# Antibody variants against mouse RNA-binding protein 12B-A

The target is a stretch of mouse RNA-binding protein 12B-A (Rbm12b1).

Target sequence: FYVHLKNLSLNTNKRDLRNLFRDTDLTNDQIKFVYKDERRTRYAFVMFKNQKDYNTALGLHKTVLQYRPVLIDPVSR

Starting antibody Fv: VH: QVQLVQSGAEVKKPGASVKVSCKGSGYEFTDAYMHWVRQAPGQRLEWIGEIDPTSGWTKYNQKFKGRVTLTVDISASTAYMELSSLRSEDTAVYYCARDEGYYDAFDIWGQGTLVTVSS VL: DVVMTQSPLSLPVTPGEPASISCRSSQSLVYSDDNTHLNWYLQKPGQSPQLLIYGVSNRFSGVPDRFSGSGSGTDFTLKISRVEAEDVGVYYCMQGTRQPYTFGQGTKVEIK

The predicted pose of the binder on its target:
């Protein structure tokens, strides 16, 4: 169960994402930031181990994190 | 309102250096990349390089290899471009431009700084 | 380096008429994220460049809907459905897929 995070602050770290998804069972190895030319983009992928946590995460779509509404989209596959 | 305000025009002799400043306001300075681009008279826009304000990490167009240095002062929300060993061909308007991280598009540009290199 | 080639380089138009500007890259601009990093800027007389279109077809905030972008791979087009007097200036395409980032030569749009 993967979600695609968009519009992240370039200063967002994995601890910030664990706090955003605090109602799920999320660890750092489930979080992958996306890079271009060795620099951060505003994208990340997060894997959830079960449907409940995945649905919880999708429900946080547009939650403000570090002054930006985080976009959270389902990933098919 | 997001703005980039650059330092004023400069006149330099060949072999000198120039340092152009670019002050950002209206946004979190470390939450975007800063690019530098120049435009010589009658020429296309030319990418000089970029800096990540948080880390100081830089990437340069190899055309300027060894002559350009990009720096930031986070506490002043200001980026700097220094170009050394100036030649007459370096006469151009120099722009800073903000890259908010989508498609490497430059959404906010400074007003430009004319650098004239003449003997 | 990726070479960006615009045509035409000069485009005189009558107000109210459509305009079309072509941009061709020497390499595909599709990045490994499946996004195409092709952007368009307008430089009005005496001004710095301003972003019009990013990622081929996305209008930047505040850009009128008479501006549209299209294309894929190596061939891209900017269209103005009805040119207005305020649209005069030089239009540039830019690629952000591979460093060094590169611009087209510019297309000067002016009123006949």
């Amino acid at each position: 169960f993967y979600v695609h995070l968009k519009n992240l602050s370039l200063n967002t770290n994995k601890r910030d994402l664990r706090n955003l998804f605090r109602d799920t069972d999320l660890t750092n190895d489930q979080i992958k930031f996306v890079y271009k030319d060795e620099r951060r983009t505003r994208y990340a992928f997060v894997m959830f181990k079960n449907q409940k946590d995945y649905n919880t995460a999708l429900g946080l779509h547009k939650t403000v994190l570090q002054y930006r509404p985080v976009l959270i989209d389902p990933v098919s596959r | 309102q997001v703005q980039l305000v650059q330092s004023g025009a400069e006149v330099k002799k060949p072999g000198a250096s120039v340092k152009v400043s670019c002050k950002g306001s209206g946004y979190e300075f470390t939450d975007a990349y800063m690019h530098w681009v120049r435009q010589a008279p009658g020429q296309r826009l030319e990418w000089i390089g970029e800096i990540d304000p948080t880390s100081g990490w830089t990437k340069y167009n190899q055309k300027f290899k060894g002559r350009v240095t990009l720096t930031v002062d986070i506490s002043a929300s200001t980026a700097y471009m220094e170009l050394s060993s100036l030649r007459s061909e370096d006469t151009a308007v120099y722009y800073c431009a903000r890259d908010e991280g989508y498609y490497d598009a430059f959404d906010i540009w400074g007003q430009g700084t004319l650098v004239t290199v003449s003997s | 380096d990726v070479v960006m080639t615009q045509s035409p380089l000069s485009l005189p138009v009558t107000p109210g008429e459509p305009a079309s500007i072509s941009c061709r890259s020497s390499q595909s601009l599709v990045y490994s994220d499946d996004n195409t990093h092709l952007n368009w800027y307008l430089q009005k007389p005496g001004q710095s460049p301003q972003l019009l279109i990013y990622g081929v077809s996305n209008r930047f905030s505040g850009v009128p809907d008479r501006f549209s972008g299209s294309g894929s791979g190596t061939d891209f087009t900017l269209k103005i459905s009805r040119v207005e007097a305020e649209d005069v200036g030089v239009y540039y395409c830019m690629q952000g897929t591979r460093q060094p980032y590169t611009f087209g030569q510019g297309t000067k749009v002016e009123i006949k």

The site is mostly loops and rich in positive charge. It spans N7 and S9 to N11, the loop from K36 to R40, strand residues R42 and Y43, and Y67 and R68.

Antibody residues carry H: for the heavy chain or L: for the light, numbered sequentially along each chain; target residues have no prefix. Every structure and binding outcome here is computed, not measured. Each round modifies the baseline, the best design so far.

## Round 1: L:H37E

L:H37, in CDR-L1, rests against K36. How does L:H37E stack up against the baseline?

Behind it in predicted binding, so the histidine stays. The variant cannot be placed reliably on the target. An acid beside a lysine looks attractive, but a ring may better support the lysine's long carbon chain.

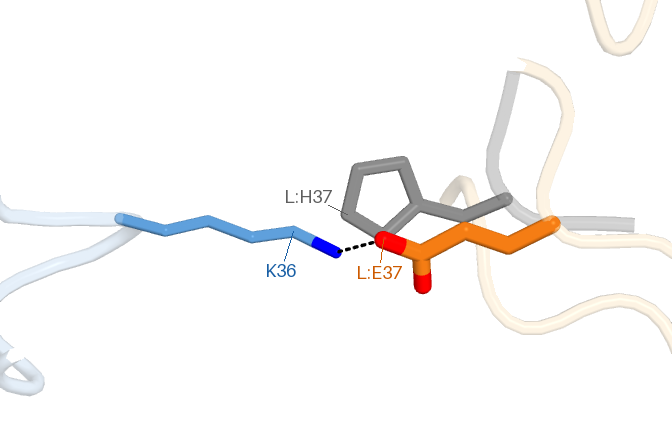
L:H37E beside K36, with the old side chain gray, the new one orange and target residues blue. Here and below, any dashes link polar atoms that lie close in one sampled model; the discussion ignores those that don't recur across predictions.

## Round 2: H:Y33W

H:Y33, in CDR-H1, lies against L10 and R39 and hydrogen-bonds to the R40 backbone. Does the antibody attach better after H:Y33W?

No, it is predicted to attach less well. Tryptophan touches all of these residues but loses the hydrogen bond. Elsewhere, H:W57 gains a bond to E38 and L:T97 loses its bond to K36. The tyrosine hydroxyl probably matters more than a larger ring.

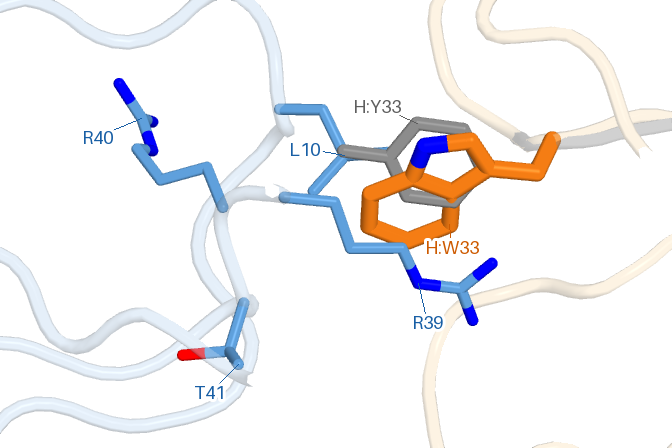
H:Y33W with L10, R39, R40 and T41.

## Round 3: L:H37Y

L:H37Y swaps the histidine against K36 for tyrosine. If built, would this variant beat the baseline?

Most likely yes, by prediction, and it becomes the baseline. Tyrosine keeps the K36 contact, and nearby L:Y31 gains a hydrogen bond to D37, although some other contacts with K36 and Y43 fade. The larger ring may seat CDR-L1 better against the target loop.

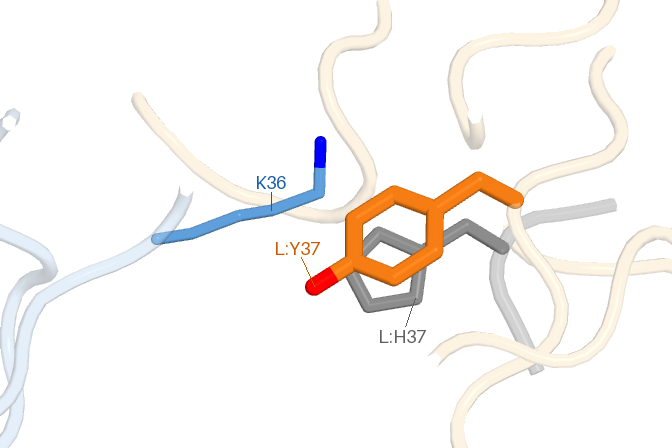
L:H37Y next to K36.

## Round 4: H:A32Q/H:E100Y

H:A32, in CDR-H1, grazes L10 and R42. H:E100, in CDR-H3, forms a salt bridge with R68 and bonds to R42 through its own backbone. Is binding up, down or flat after H:A32Q/H:E100Y?

Sharply down in the prediction, and both changes are dropped. No dependable structure emerges to show why. Removing an acid beside arginines could hurt, but its effect cannot be separated from the glutamine's.

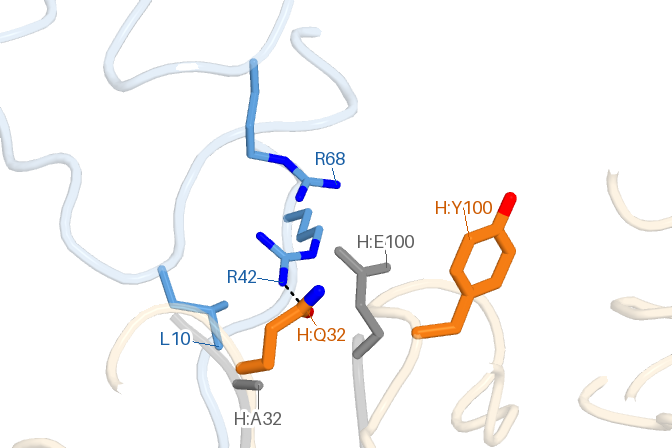
H:A32Q/H:E100Y with L10, R42 and R68.

## Round 5: H:A32Q/H:W57I

H:A32 sits lightly by L10 and R42, while H:W57, in CDR-H2, leans on R39. Will the target be held less tightly after H:A32Q/H:W57I?

Yes, far less tightly, as modelled. Glutamine hydrogen-bonds to R42, but isoleucine makes no lasting contact. H:K59 picks up D37 and E38, H:E100 loses its bridge to R68, and H:Y102 trades contacts at N7 and R42 for Y43. Suspicion falls on H:A32Q, shared with the previous round, though losing the tryptophan could also explain the drop.

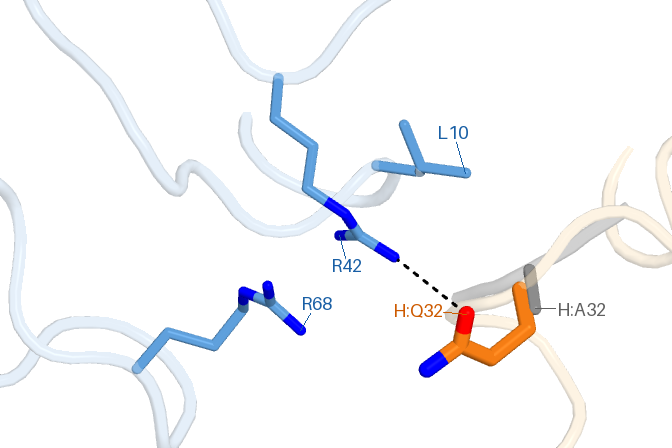
H:A32Q with L10, R42 and R68.

## Round 6: H:D99Y/L:Y31E

H:D99, in CDR-H3, forms a salt bridge with R39. L:Y31, in CDR-L1, touches K36 and hydrogen-bonds to D37. Is there any binding penalty from H:D99Y/L:Y31E?

Yes, a large predicted one, and the modelled complex is too uncertain to read. Plausibly, R39 misses its acidic partner while the new glutamate is repelled by D37.

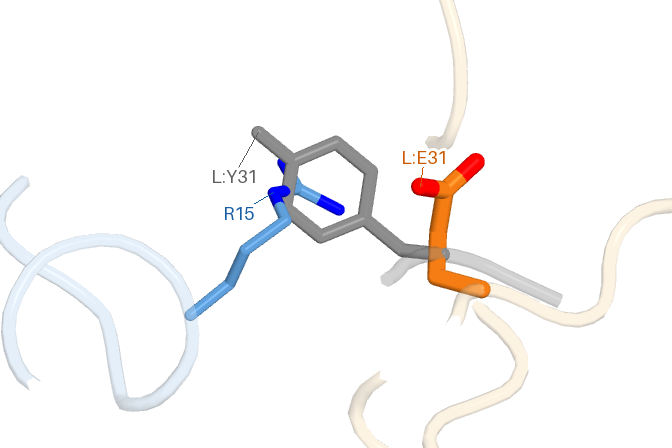
L:Y31E near R15, with the old binder laid onto the new pose.

## Round 7: H:A32Y/H:D52N

H:A32 only brushes L10 and R42, and H:D52, in CDR-H2, has no consistent target partner. Where does H:A32Y/H:D52N stand against the baseline?

Ahead in predicted binding, so both changes carry forward. H:Y32 hydrogen-bonds to R68, which now rests against H:D31 and gives up its bridge to H:E100. H:Y102 regains Y43, while H:N52 still has no regular partner. Tyrosine's reach to R68 is a plausible reason, but removing the charge at H:52 may contribute.

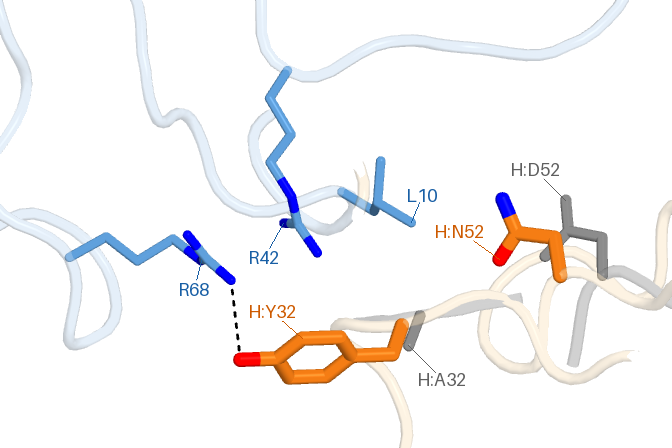
H:A32Y/H:D52N with L10, R42 and R68.

## Round 8: H:Y102H/L:Q99W

H:Y102, in CDR-H3, hydrogen-bonds to N7 and lies across R42 and Y43. L:Q99, in CDR-L3, just reaches R39. Does H:Y102H/L:Q99W make the antibody attach better?

No, predicted attachment is about as before, and the baseline stands. Histidine bonds to N7 and Y43 and still meets R42. Tryptophan spreads over D37, E38 and R39, and H:E28 reaches Y67. Either both changes are tolerated or their effects cancel.

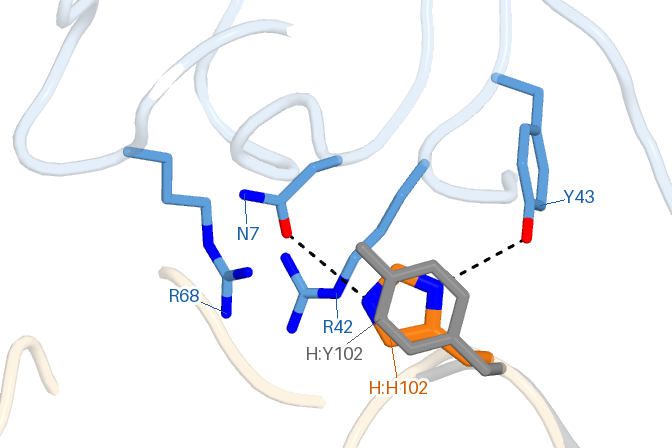
H:Y102H with N7, R42, Y43 and R68.

## Round 9: H:Y33R/L:Q99S

H:Y33 contacts L10, R39 and the R40 backbone, while L:Q99 skims R39. Would an antibody built with H:Y33R/L:Q99S outdo the baseline?

Probably not; it is predicted to fall short. Arginine preserves the tyrosine's contacts but brings positive charge close to R39, and serine loses touch with the target. Repulsion is the likeliest cost, apparently outweighing new contacts from H:T54 to N11 and L:Y101 to R39, though the serine may share the blame.

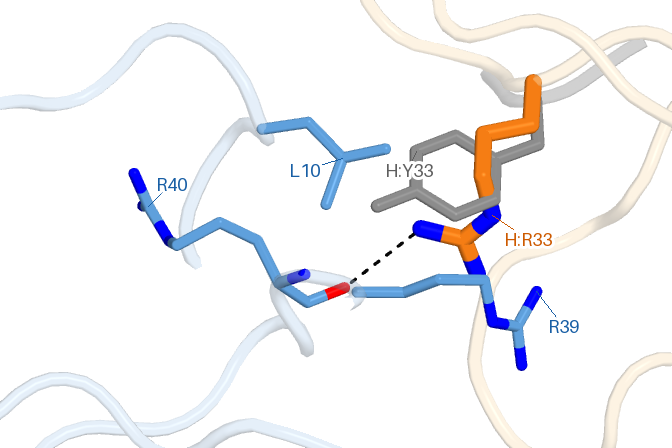
H:Y33R with L10, R39 and R40.

## Round 10: L:Y101A

In the baseline, L:Y101 of CDR-L3 makes only glancing contact with K36 and R39. Up, down or flat after L:Y101A?

Computed binding is flat, and the tyrosine stays. Alanine has no steady partner; elsewhere, H:Y102 gains a bond to the N7 backbone and H:D31 eases off R68. This ring seems to contribute little to the interface.

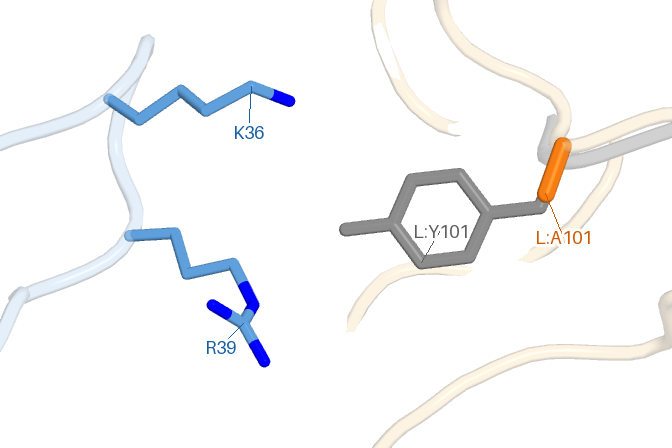
L:Y101A with K36 and R39.

## Round 11: H:T54S/L:Q99Y

H:T54, in CDR-H2, hydrogen-bonds to N11, and L:Q99 sits at the edge of R39. Does the grip loosen after H:T54S/L:Q99Y?

No, it is predicted to tighten, and this pair joins the baseline. Serine merely grazes L10 and N11, tyrosine does the same at D37 and R39, and H:E50 lies less snugly against R39 while keeping its salt bridge. These contacts do not explain the gain.

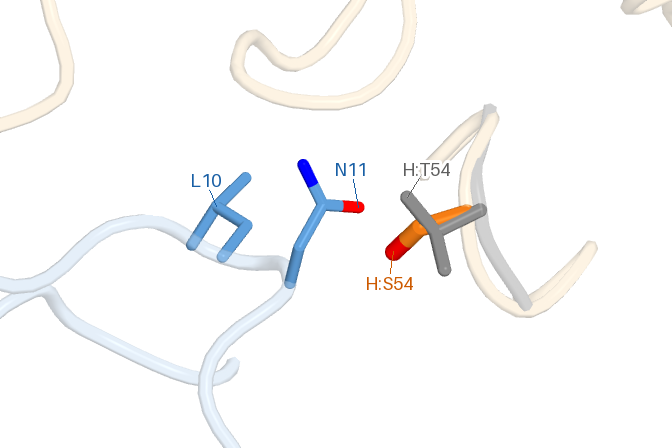
H:T54S with L10 and N11.

## Round 12: H:W57K/H:Y102S

H:W57 covers E38 and R39, while H:Y102 bonds to N7 and nestles against N7, R42 and Y43. Does H:W57K/H:Y102S cost any binding?

Yes, the predicted penalty is large. Lysine forms a salt bridge with E38, but serine keeps only a faint touch on Y43. H:Y33 loses its bond to R40, while L:Y101 gains one to R39. The new polar contacts probably cannot replace so much aromatic surface.

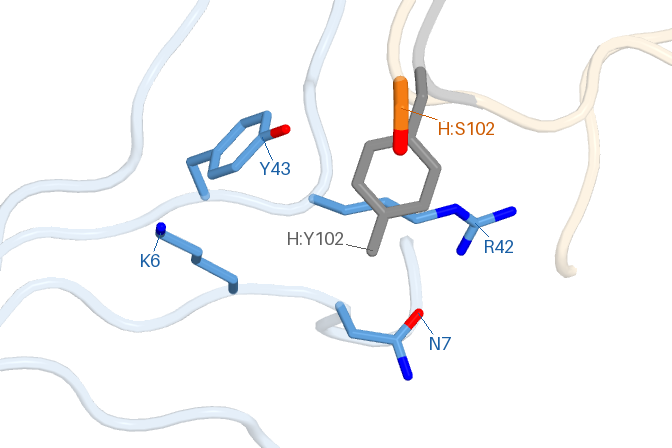
H:Y102S with K6, N7, R42 and Y43.

## Round 13: L:T97W/L:Y99D

In CDR-L3, L:T97 lightly meets K36, and L:Y99 brushes D37 and R39. How does L:T97W/L:Y99D compare with the baseline?

It trails in predicted binding. L:W97 bonds to K36 through its backbone, but L:D99 sits close to the likewise negative D37, and L:Y31 loses its hold on that residue. Repulsion may be disturbing this corner, though the bulky tryptophan cannot be cleared.

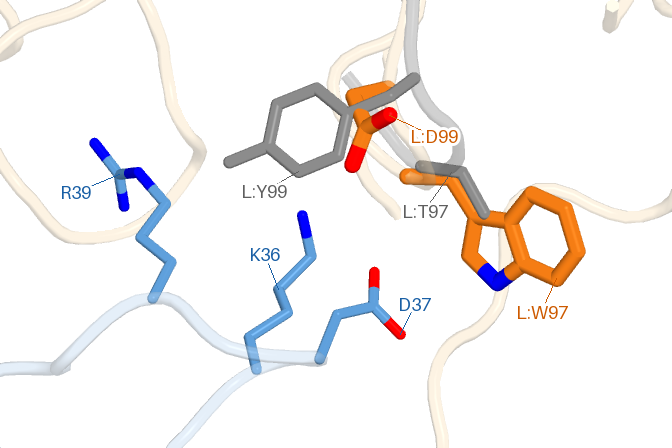
L:T97W/L:Y99D with K36, D37 and R39.

## Round 14: H:D99W/L:G96D

H:D99 pairs its charge with R39, and the backbone of L:G96, in CDR-L3, bonds to K36. Is attachment better after H:D99W/L:G96D?

No, it is expected to be weaker. Tryptophan lies against R39 without a salt bridge, and L:D96 keeps the backbone bond. H:D104 loses its bridge to K36, and H:Y102 gives up contacts at N7 and R42 while reaching L71. The lost charge pairs may outweigh new links from H:E100 to R42 and L:T97 to K36.

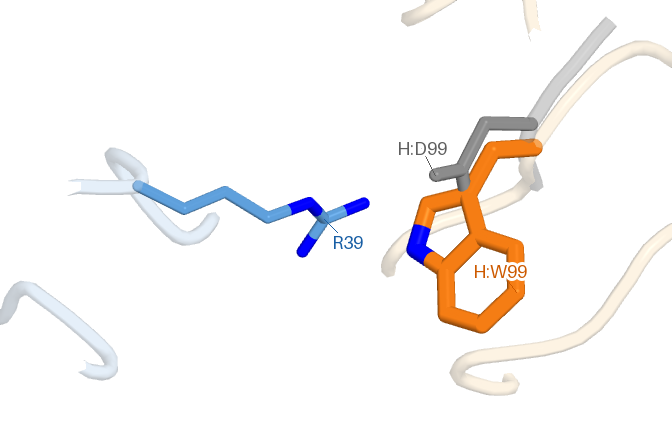
H:D99W beside R39.

## Which design ranks highest?

The round 11 variant, carrying H:A32Y/H:D52N/H:T54S/L:H37Y/L:Q99Y. Its predicted binding is far better than the start's, and its interface is modelled with moderate confidence.

Final sequence: VH: QVQLVQSGAEVKKPGASVKVSCKGSGYEFTDYYMHWVRQAPGQRLEWIGEINPSSGWTKYNQKFKGRVTLTVDISASTAYMELSSLRSEDTAVYYCARDEGYYDAFDIWGQGTLVTVSS VL: DVVMTQSPLSLPVTPGEPASISCRSSQSLVYSDDNTYLNWYLQKPGQSPQLLIYGVSNRFSGVPDRFSGSGSGTDFTLKISRVEAEDVGVYYCMQGTRYPYTFGQGTKVEIK

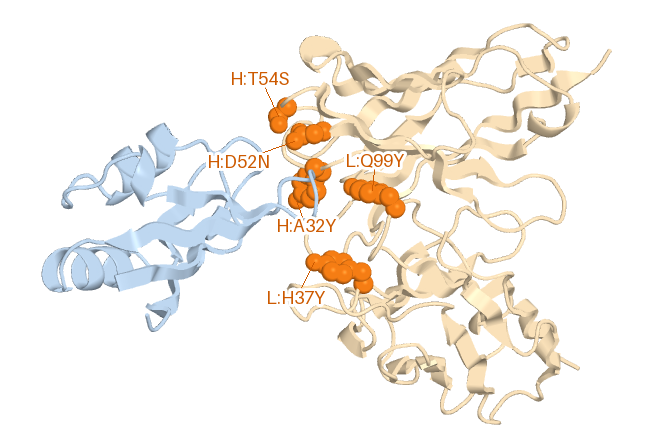
The whole final complex, with the target pale blue, the binder pale orange and side chains that differ from the start as orange spheres.

## What does this target want from a binder?

The predictions favor acids facing the target's basic residues: H:D31 at R42 and R68, H:E50 and H:D99 at R39, and H:D104 at K36 and R39. Hydrogen bonds complete the network, from H:T30 to N11, H:D31 to S9, and the backbones of H:E100 and L:G96 to R42 and K36 respectively.

They also favor aromatic rings, which can lie along lysine and arginine side chains. Single changes support tyrosine at H:33 and L:37. The case for H:Y32, H:W57, L:Y31 and a ring at H:102 rests on paired changes and is less certain. L:Y101 appears dispensable.

The predictions discourage like charges near R39 or D37, glutamate at L:37 and tryptophan at H:33. Variants with glutamine at H:32, or a bulky ring replacing the acid at H:99 or H:100, also fall behind. Extra contacts alone do not ensure better predicted binding.